# Nanobody variants against thioredoxin H-type 5

The target was thioredoxin H-type 5 from Andropogoneae.

Target sequence: MSLTTQVFGPPGYRRWWIYYIVNDTDQLSKALNRHDHLVVFMFSAEWNEPCKAMKKPFRDMARARKMQAVFCLVDIDKLKDAVAQQFQVEALPTFVLYKNGIQKERVVGAKVDDLRAAIDRNI

Starting nanobody, numbered sequentially along the chain: QVQLVESGGGVVQPGRSLRLSCAASGFTLSNYQMGWYRQAPGKQRELVASIFNVVDFTNYADSVKGRFTISRDNSKNTMYLQMNSLKPEDTAVYYCAKFVARGGRPSNYWGQGTQVTVSS

Structure prediction before any mutation:
């Protein structure tokens, strides 16, 4: 199963990948298997205003750290409730940091500086 | 009340097998990421294996890949570690763990541990 990515670029330039869209449990599994990379999950919903506000900072962090970390946008509405429960997601947005299959940290809420610091501690 | 009780440890010769069990009570085991850790004398506790339920993902320390298998039986609320081709360096106290996050930091519940000794 391959991860879905968003692409950006001016006309005539090569497109590049910034972060992955994760819509099912198979894609979650593939992200967790990115060994030796920090994996940053953003659990989100399209209707949630704090999640919308975090999309640009999340994308900017992903661009800046593409060699050290894998950023994944997870739409909680496309996943079964059991998945949110197993990741202990109780508020949106929630960012969960994994490395080598072990949770390192999490950030609850649209807290840009806290997220940046948590990522930089674990790269 | 959350409790994790490990069993199945013992003394075995190199090359033999053991199966550890972790009986969970006070919570539904399949709702959480679970794991096995071990601690040899004078060393830090280290992850041996971990397992999710809702995502098909297991993780193993490099030193045990291909020899150990983590599994669960949800009807018995029990997690297992099948340990094959045991080596003297596998000697340790083995702990099962329930992975929990509190206040933005991971915080595990631990069992009491079961001793595994591999010696000739």
């Amino acid at each position: 199963m391959s991860l879905t990515t968003q692409v950006f670029g001016p006309p005539g330039y090569r497109r590049w990948w910034i972060y992955y869209i994760v819509n099912d449990t198979d894609q979650l599994s593939k992200a967790l298997n990115r060994h030796d990379h920090l994996v940053v999950f953003m659990f989100s919903a399209e209707w949630n205003e704090p999640c919308k506000a975090m999309k640009k900072p999340f994308r900017d962090m992903a661009r800046a750290r593409k060699m050290q970390a894998v950023f994944c946008l997870v739409d909680i509405d496309k996943l079964k409730d059991a998945v949110a429960q197993q990741f202990q997601v109780e508020a949106l947005p929630t960012f969960v940091l994994y490395k080598n299959g072990i949770q390192k940290e999490r950030v609850v809420g649209a807290k840009v500086d806290d997220l940046r610091a948590a990522i930089d501690r674990n790269i | 009340q959350v409790q994790l009780v490990e069993s199945g440890g013992g003394v075995v010769q190199p090359g033999r097998s053991l199966r550890l069990s972790c009986a969970a009570s006070g919570f539904t085991l399949s709702n959480y990421q679970m794991g096995w850790y071990r601690q040899a004398p004078g060393k830090q506790r280290e992850l041996v294996a971990s397992i999710f339920n809702v995502v098909d993902f297991t993780n193993y320390a490099d030193s045990v890949k291909g020899r150990f298998t983590i599994s669960r039986d949800n009807s018995k609320n029990t997690m297992y570690l099948q340990m094959n081709s045991l080596k003297p360096e596998d000697t340790a106290v083995y702990y099962c763990a329930k992975f929990v996050a509190r206040g933005g930091r991971p915080s595990n519940y631990w069992g009491q541990g079961t001793q595994v000794t591999v010696s000739s």

All structures and binding changes here were computed, not measured.

## P106I

In the binder's CDR3 loop, P106 rested against target Q103 and K104. The sequence containing P106I was predicted to bind more tightly and became the running best. Isoleucine kept those contacts and also reached target E105 and R106, probably because its branched side chain could cover more of the strand than the compact proline ring.

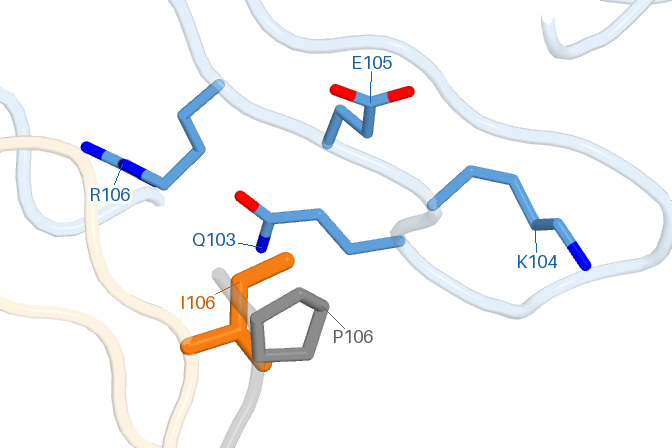
P106I beside target Q103, K104, E105 and R106, with the old side chain gray, the new one orange and target residues blue. Dashes in these pictures mark polar contacts in a single prediction; the discussion ignores those that don't recur across predictions.

## A101S

A101, also in CDR3, hydrogen-bonded through its backbone to target Q88 and lay against target R106. Predicted affinity fell with A101S, so it was dropped. Serine kept these contacts, but binder I106 lost touch with target R106. The added hydroxyl may have shifted the loop.

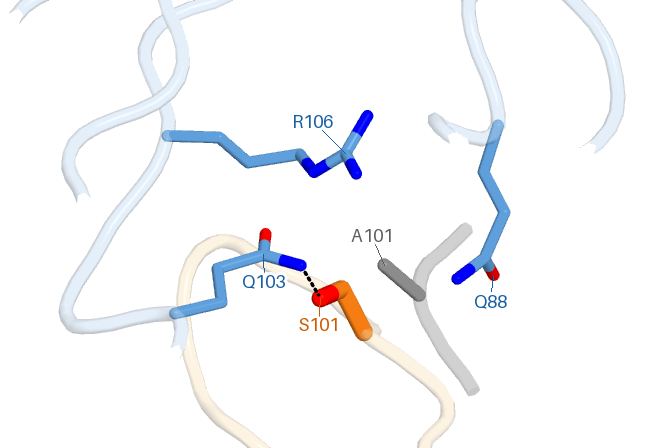
A101S near target Q88, Q103 and R106.

## A101S+G103A

This mutant paired the same serine with alanine at binder G103, which only grazed target E90, R106 and V108. Modelled binding weakened sharply, and the running best stood. The binder could not be placed reliably, leaving no contacts to interpret. Since serine alone had cost less, the loop may have needed glycine's backbone freedom at 103.

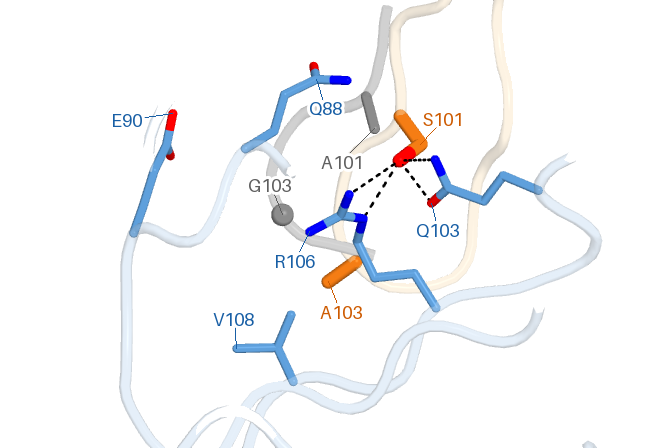
A101S+G103A near target Q88, E90, R106 and V108.

## G104N

In the running best, binder G104 only brushed target R106 and V108. With G104N, the binder was expected to bind more tightly, and the mutation was carried forward. Asparagine hydrogen-bonded to the backbone of target V108, while binder Q33 and F99 gained contact with target Q103. The amide plausibly anchored CDR3 by pairing with an available backbone group on the strand.

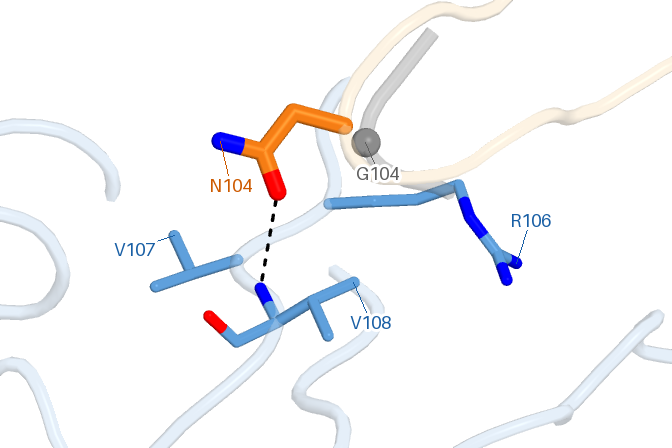
G104N beside target R106, V107 and V108.

## N104L

Leucine replaced the binder asparagine that bonded to target V108. Against the running best, the computed outcome was strongly negative for binding, and N104 stayed. No trustworthy arrangement of the complex emerged. Leucine is close to asparagine in size, but its side chain cannot hydrogen-bond, which suggested that the amide mattered.

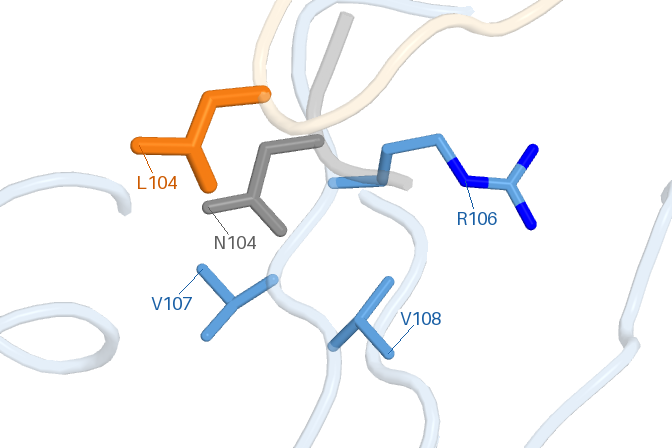
N104L with target R106, V107 and V108.

## Q33S+I106Y

Q33 in CDR1 hydrogen-bonded to target Q103 and the backbone of target G101, while binder I106 lay along target Q103, E105 and R106. With Q33S+I106Y, the predicted association seemed to hold, and the running best was unchanged.

Tyrosine covered target Q103 through R106 and hydrogen-bonded to Q103 and R106. Serine hardly reached the target, and binder Y32 lost its contacts with target Q86 and Q88. Gains and losses may have cancelled, though neither mutation was tried alone.

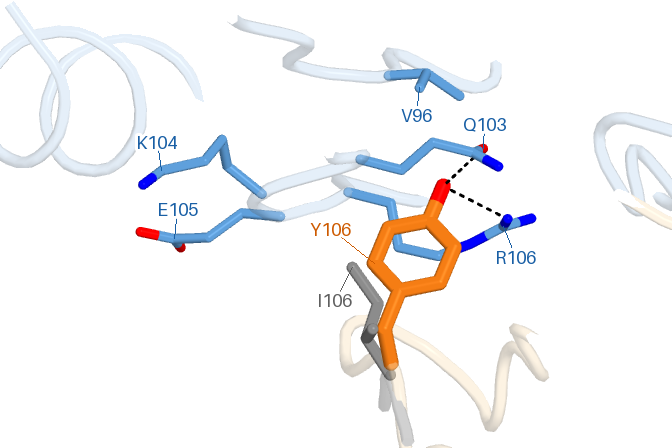
I106Y beside target Q103, K104, E105 and R106.

## G103P

The backbone of binder G103 now hydrogen-bonded to target R106. The sequence containing G103P was predicted to bind far more loosely and was set aside. Its placement on the target was uncertain. Proline restricts the backbone and lacks an amide hydrogen, so this result, like the mutant containing G103A, suggested a loop shape that depended on glycine.

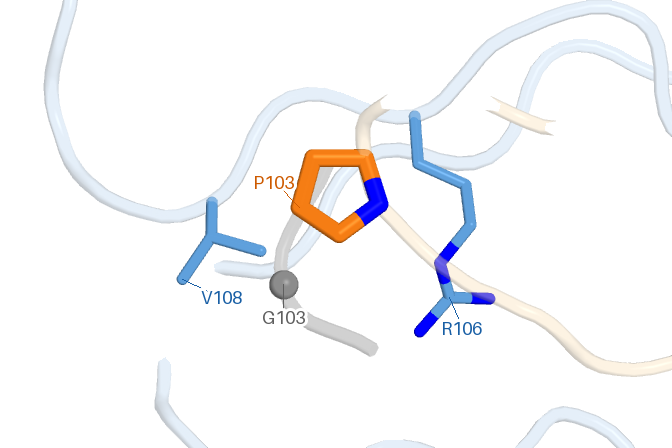
G103P overlaid on the earlier design's pose, near target R106 and V108.

## N31A+N104G

N31 in CDR1 touched target Q85, and binder N104 bonded to the backbone of target V108. Predicted affinity was compromised by N31A+N104G, and neither mutation was kept. Both smaller residues made only glancing contact, and binder Q33 and F99 let go of target Q103. Undoing G104N could account for the decline, so the effect of N31A remained unknown.

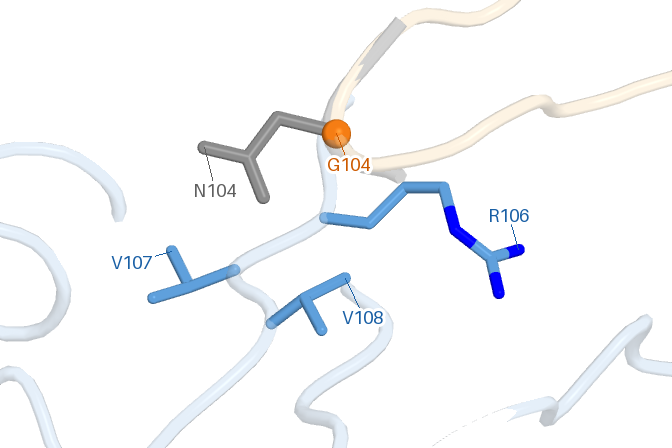
N104G beside target R106, V107 and V108.

## F99V+A101T

In CDR3, F99 and A101 both hydrogen-bonded through their backbones to target Q88. F99 also touched target Q103, and A101 touched target Q88 and R106. With F99V+A101T, modelled binding weakened, and the pair was dropped.

Threonine added a hydrogen bond to target Q88, but valine did not reach target Q103, and binder G103 lost its bond to target R106. The losses apparently outweighed the new bond, although neither mutation could be blamed individually.

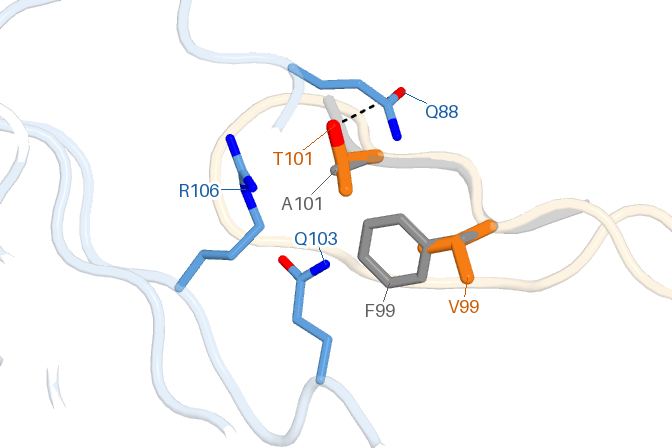
F99V+A101T near target Q88, Q103 and R106.

## F52Y

F52 in CDR2 sat in a largely hydrophobic patch formed by target L32, Q86, F87 and Y98. With F52Y, the binder was expected to bind less tightly, so the running best stood. Tyrosine kept target Q86 and Y98 but lost L32 and F87, and binder Y32 and Q33 lost contacts too. Its hydroxyl probably suited these surroundings poorly, since burying a polar group without a partner is costly.

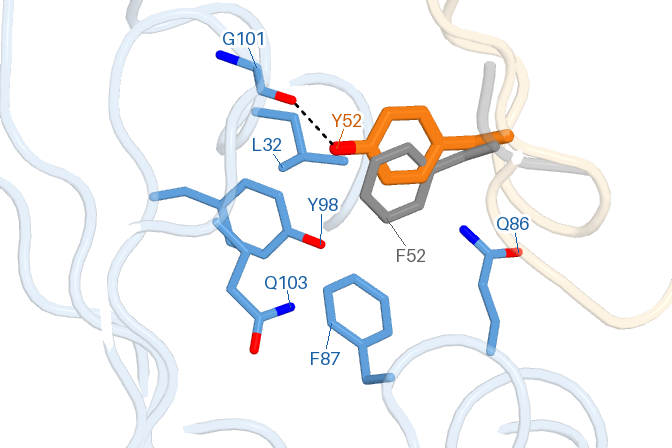
F52Y among target L32, Q86, F87 and Y98.

## F52I+N53E

This mutant changed the same phenylalanine and its binder neighbour N53, whose backbone bonded to target Q86. Against the running best, the computed outcome was positive for binding, and both mutations were carried forward.

Isoleucine contacted target F87 and Y98, and glutamate preserved the backbone bond. Binder Q33 exchanged its bond to target G101 for bonds to target Y98 and the Q86 backbone, while binder N104 settled against target R106. Unlike tyrosine, isoleucine was wholly nonpolar and retained target F87. That may have helped, but its contribution could not be separated from that of N53E.

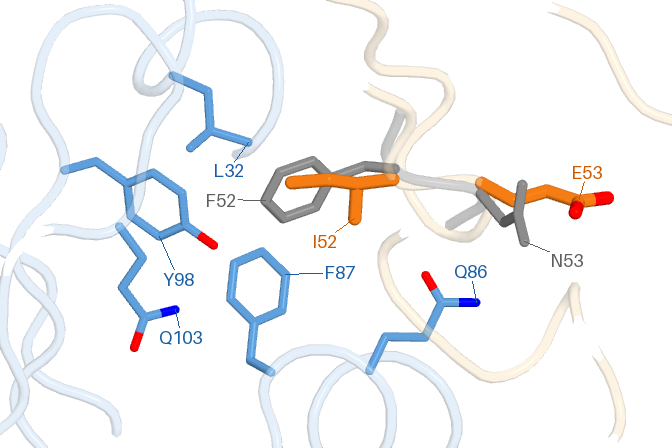
F52I+N53E near target L32, Q86, F87 and Y98.

## V54L

V54 in CDR2 leaned on the target helix at A82, V83 and Q86, with a backbone hydrogen bond to Q86. With V54L, the modelled association seemed about the same, and valine stayed. Leucine kept all of these except V83. Binder V55 traded target T25 for S29 and F87, and binder F99 lost its bond to target Q88. The packing appeared to rearrange without net benefit.

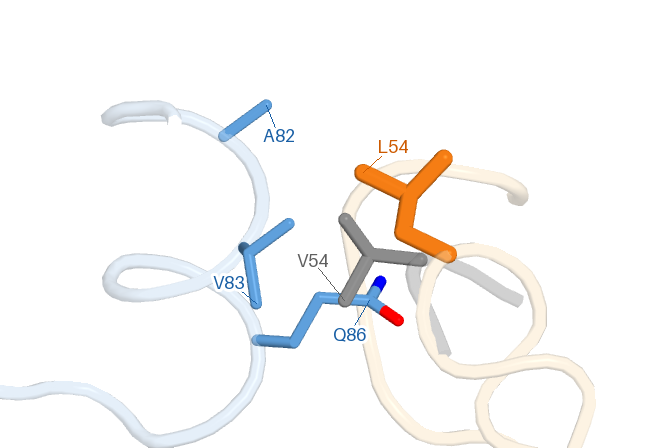
V54L against target A82, V83 and Q86.

## A101Q+N104I

Binder A101 contacted target Q88 and R106, while binder N104 touched target R106 and bonded to the V108 backbone. The sequence containing A101Q+N104I was predicted to bind much more loosely and was discarded. Glutamine engaged target Q103 instead, isoleucine merely skimmed target E105, and binder G103 lost its bond to target R106. Together the mutations seemed to pull CDR3 out of position.

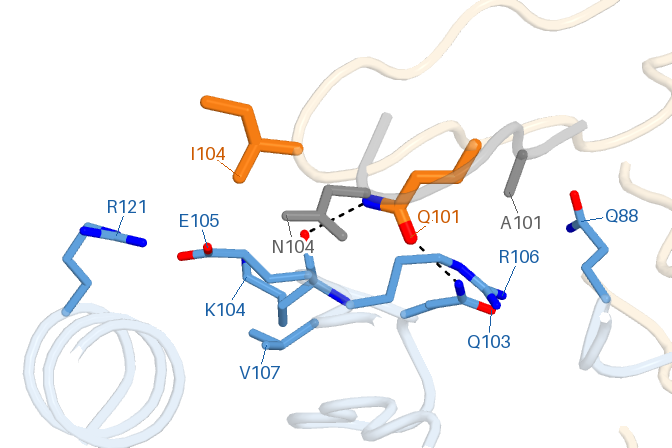
A101Q+N104I near target Q88, Q103, E105 and R106.

## A101L+N104W

The same binder residues, which met target Q88, R106 and V108, became leucine and tryptophan. Predicted affinity dropped steeply, and the running best remained. No dependable structure was available to explain why. Crowding and loss of the asparagine amide were both plausible causes.

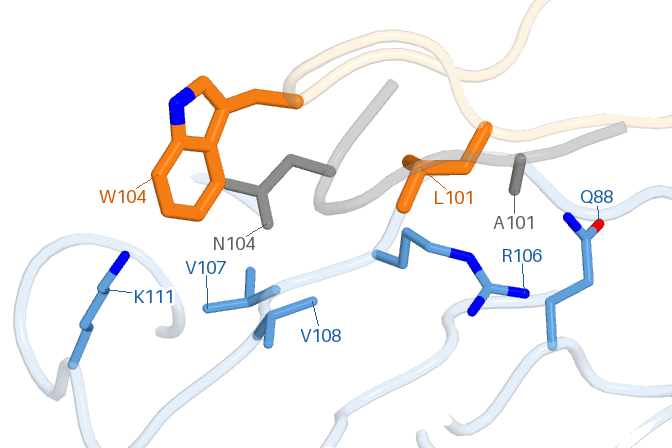
A101L+N104W near target Q88, R106, V108 and K111.

## N104L with I52 and E53 present

Leucine again replaced binder N104, which now touched target R106 as well as bonding to V108. Modelled binding weakened greatly, and asparagine was retained. Leucine rested against target V107, but the V108 bond was gone, as was the bond from binder G103 to target R106. Nonpolar contact seemed a poor substitute for those hydrogen bonds.

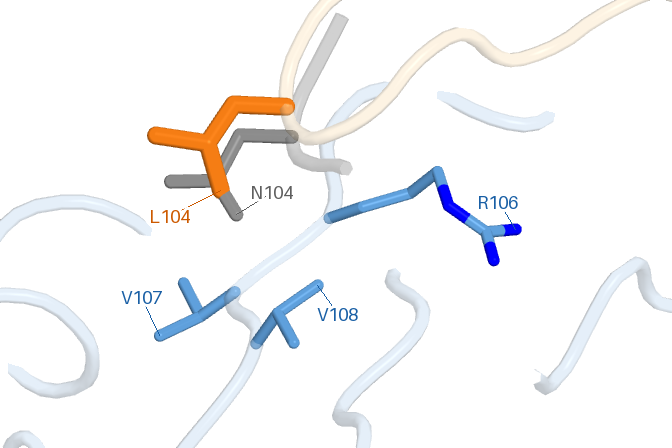
N104L beside target R106, V107 and V108.

## The design with F52I+N53E+G104N+P106I

The best design overall carried F52I+N53E+G104N+P106I. It was predicted to bind far better than the starting nanobody, and its interface was modelled with confidence.

Final sequence: QVQLVESGGGVVQPGRSLRLSCAASGFTLSNYQMGWYRQAPGKQRELVASIIEVVDFTNYADSVKGRFTISRDNSKNTMYLQMNSLKPEDTAVYYCAKFVARGNRISNYWGQGTQVTVSS

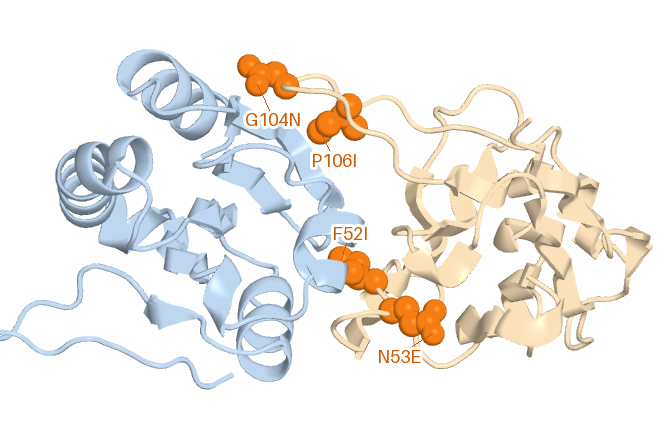
The whole final complex, with the target pale blue, the binder pale orange and the side chains that differ from the start as orange spheres.

## What this target wants from a binder

The predictions favored a CDR3 fitted closely to target Q88 and the strand from Q103 to V108. The clearest preference was asparagine at binder 104, which bonded to the target backbone where glycine and leucine did not. Binder 101 and 103 did best as alanine and glycine: every mutant that enlarged either fared worse, although several carried other changes. At binder 106, isoleucine was preferred to proline, and tyrosine was tolerated alongside Q33S. Binder F99 contacted target Q88 and Q103 but was never varied alone.

In CDR2, the predictions favored nonpolar side chains facing the target helices and Y98. These included isoleucine at binder 52, paired with E53, and valine or leucine at 54. Binder V55 and F57 extended this surface, though neither was varied. Binder S30, Q33, E53 and V54 all hydrogen-bonded to target Q86, making it a likely anchor.

The changes to avoid, by these predictions, were tyrosine at binder 52, added bulk at 101, loss of glycine at 103 and hydrophobic side chains at 104.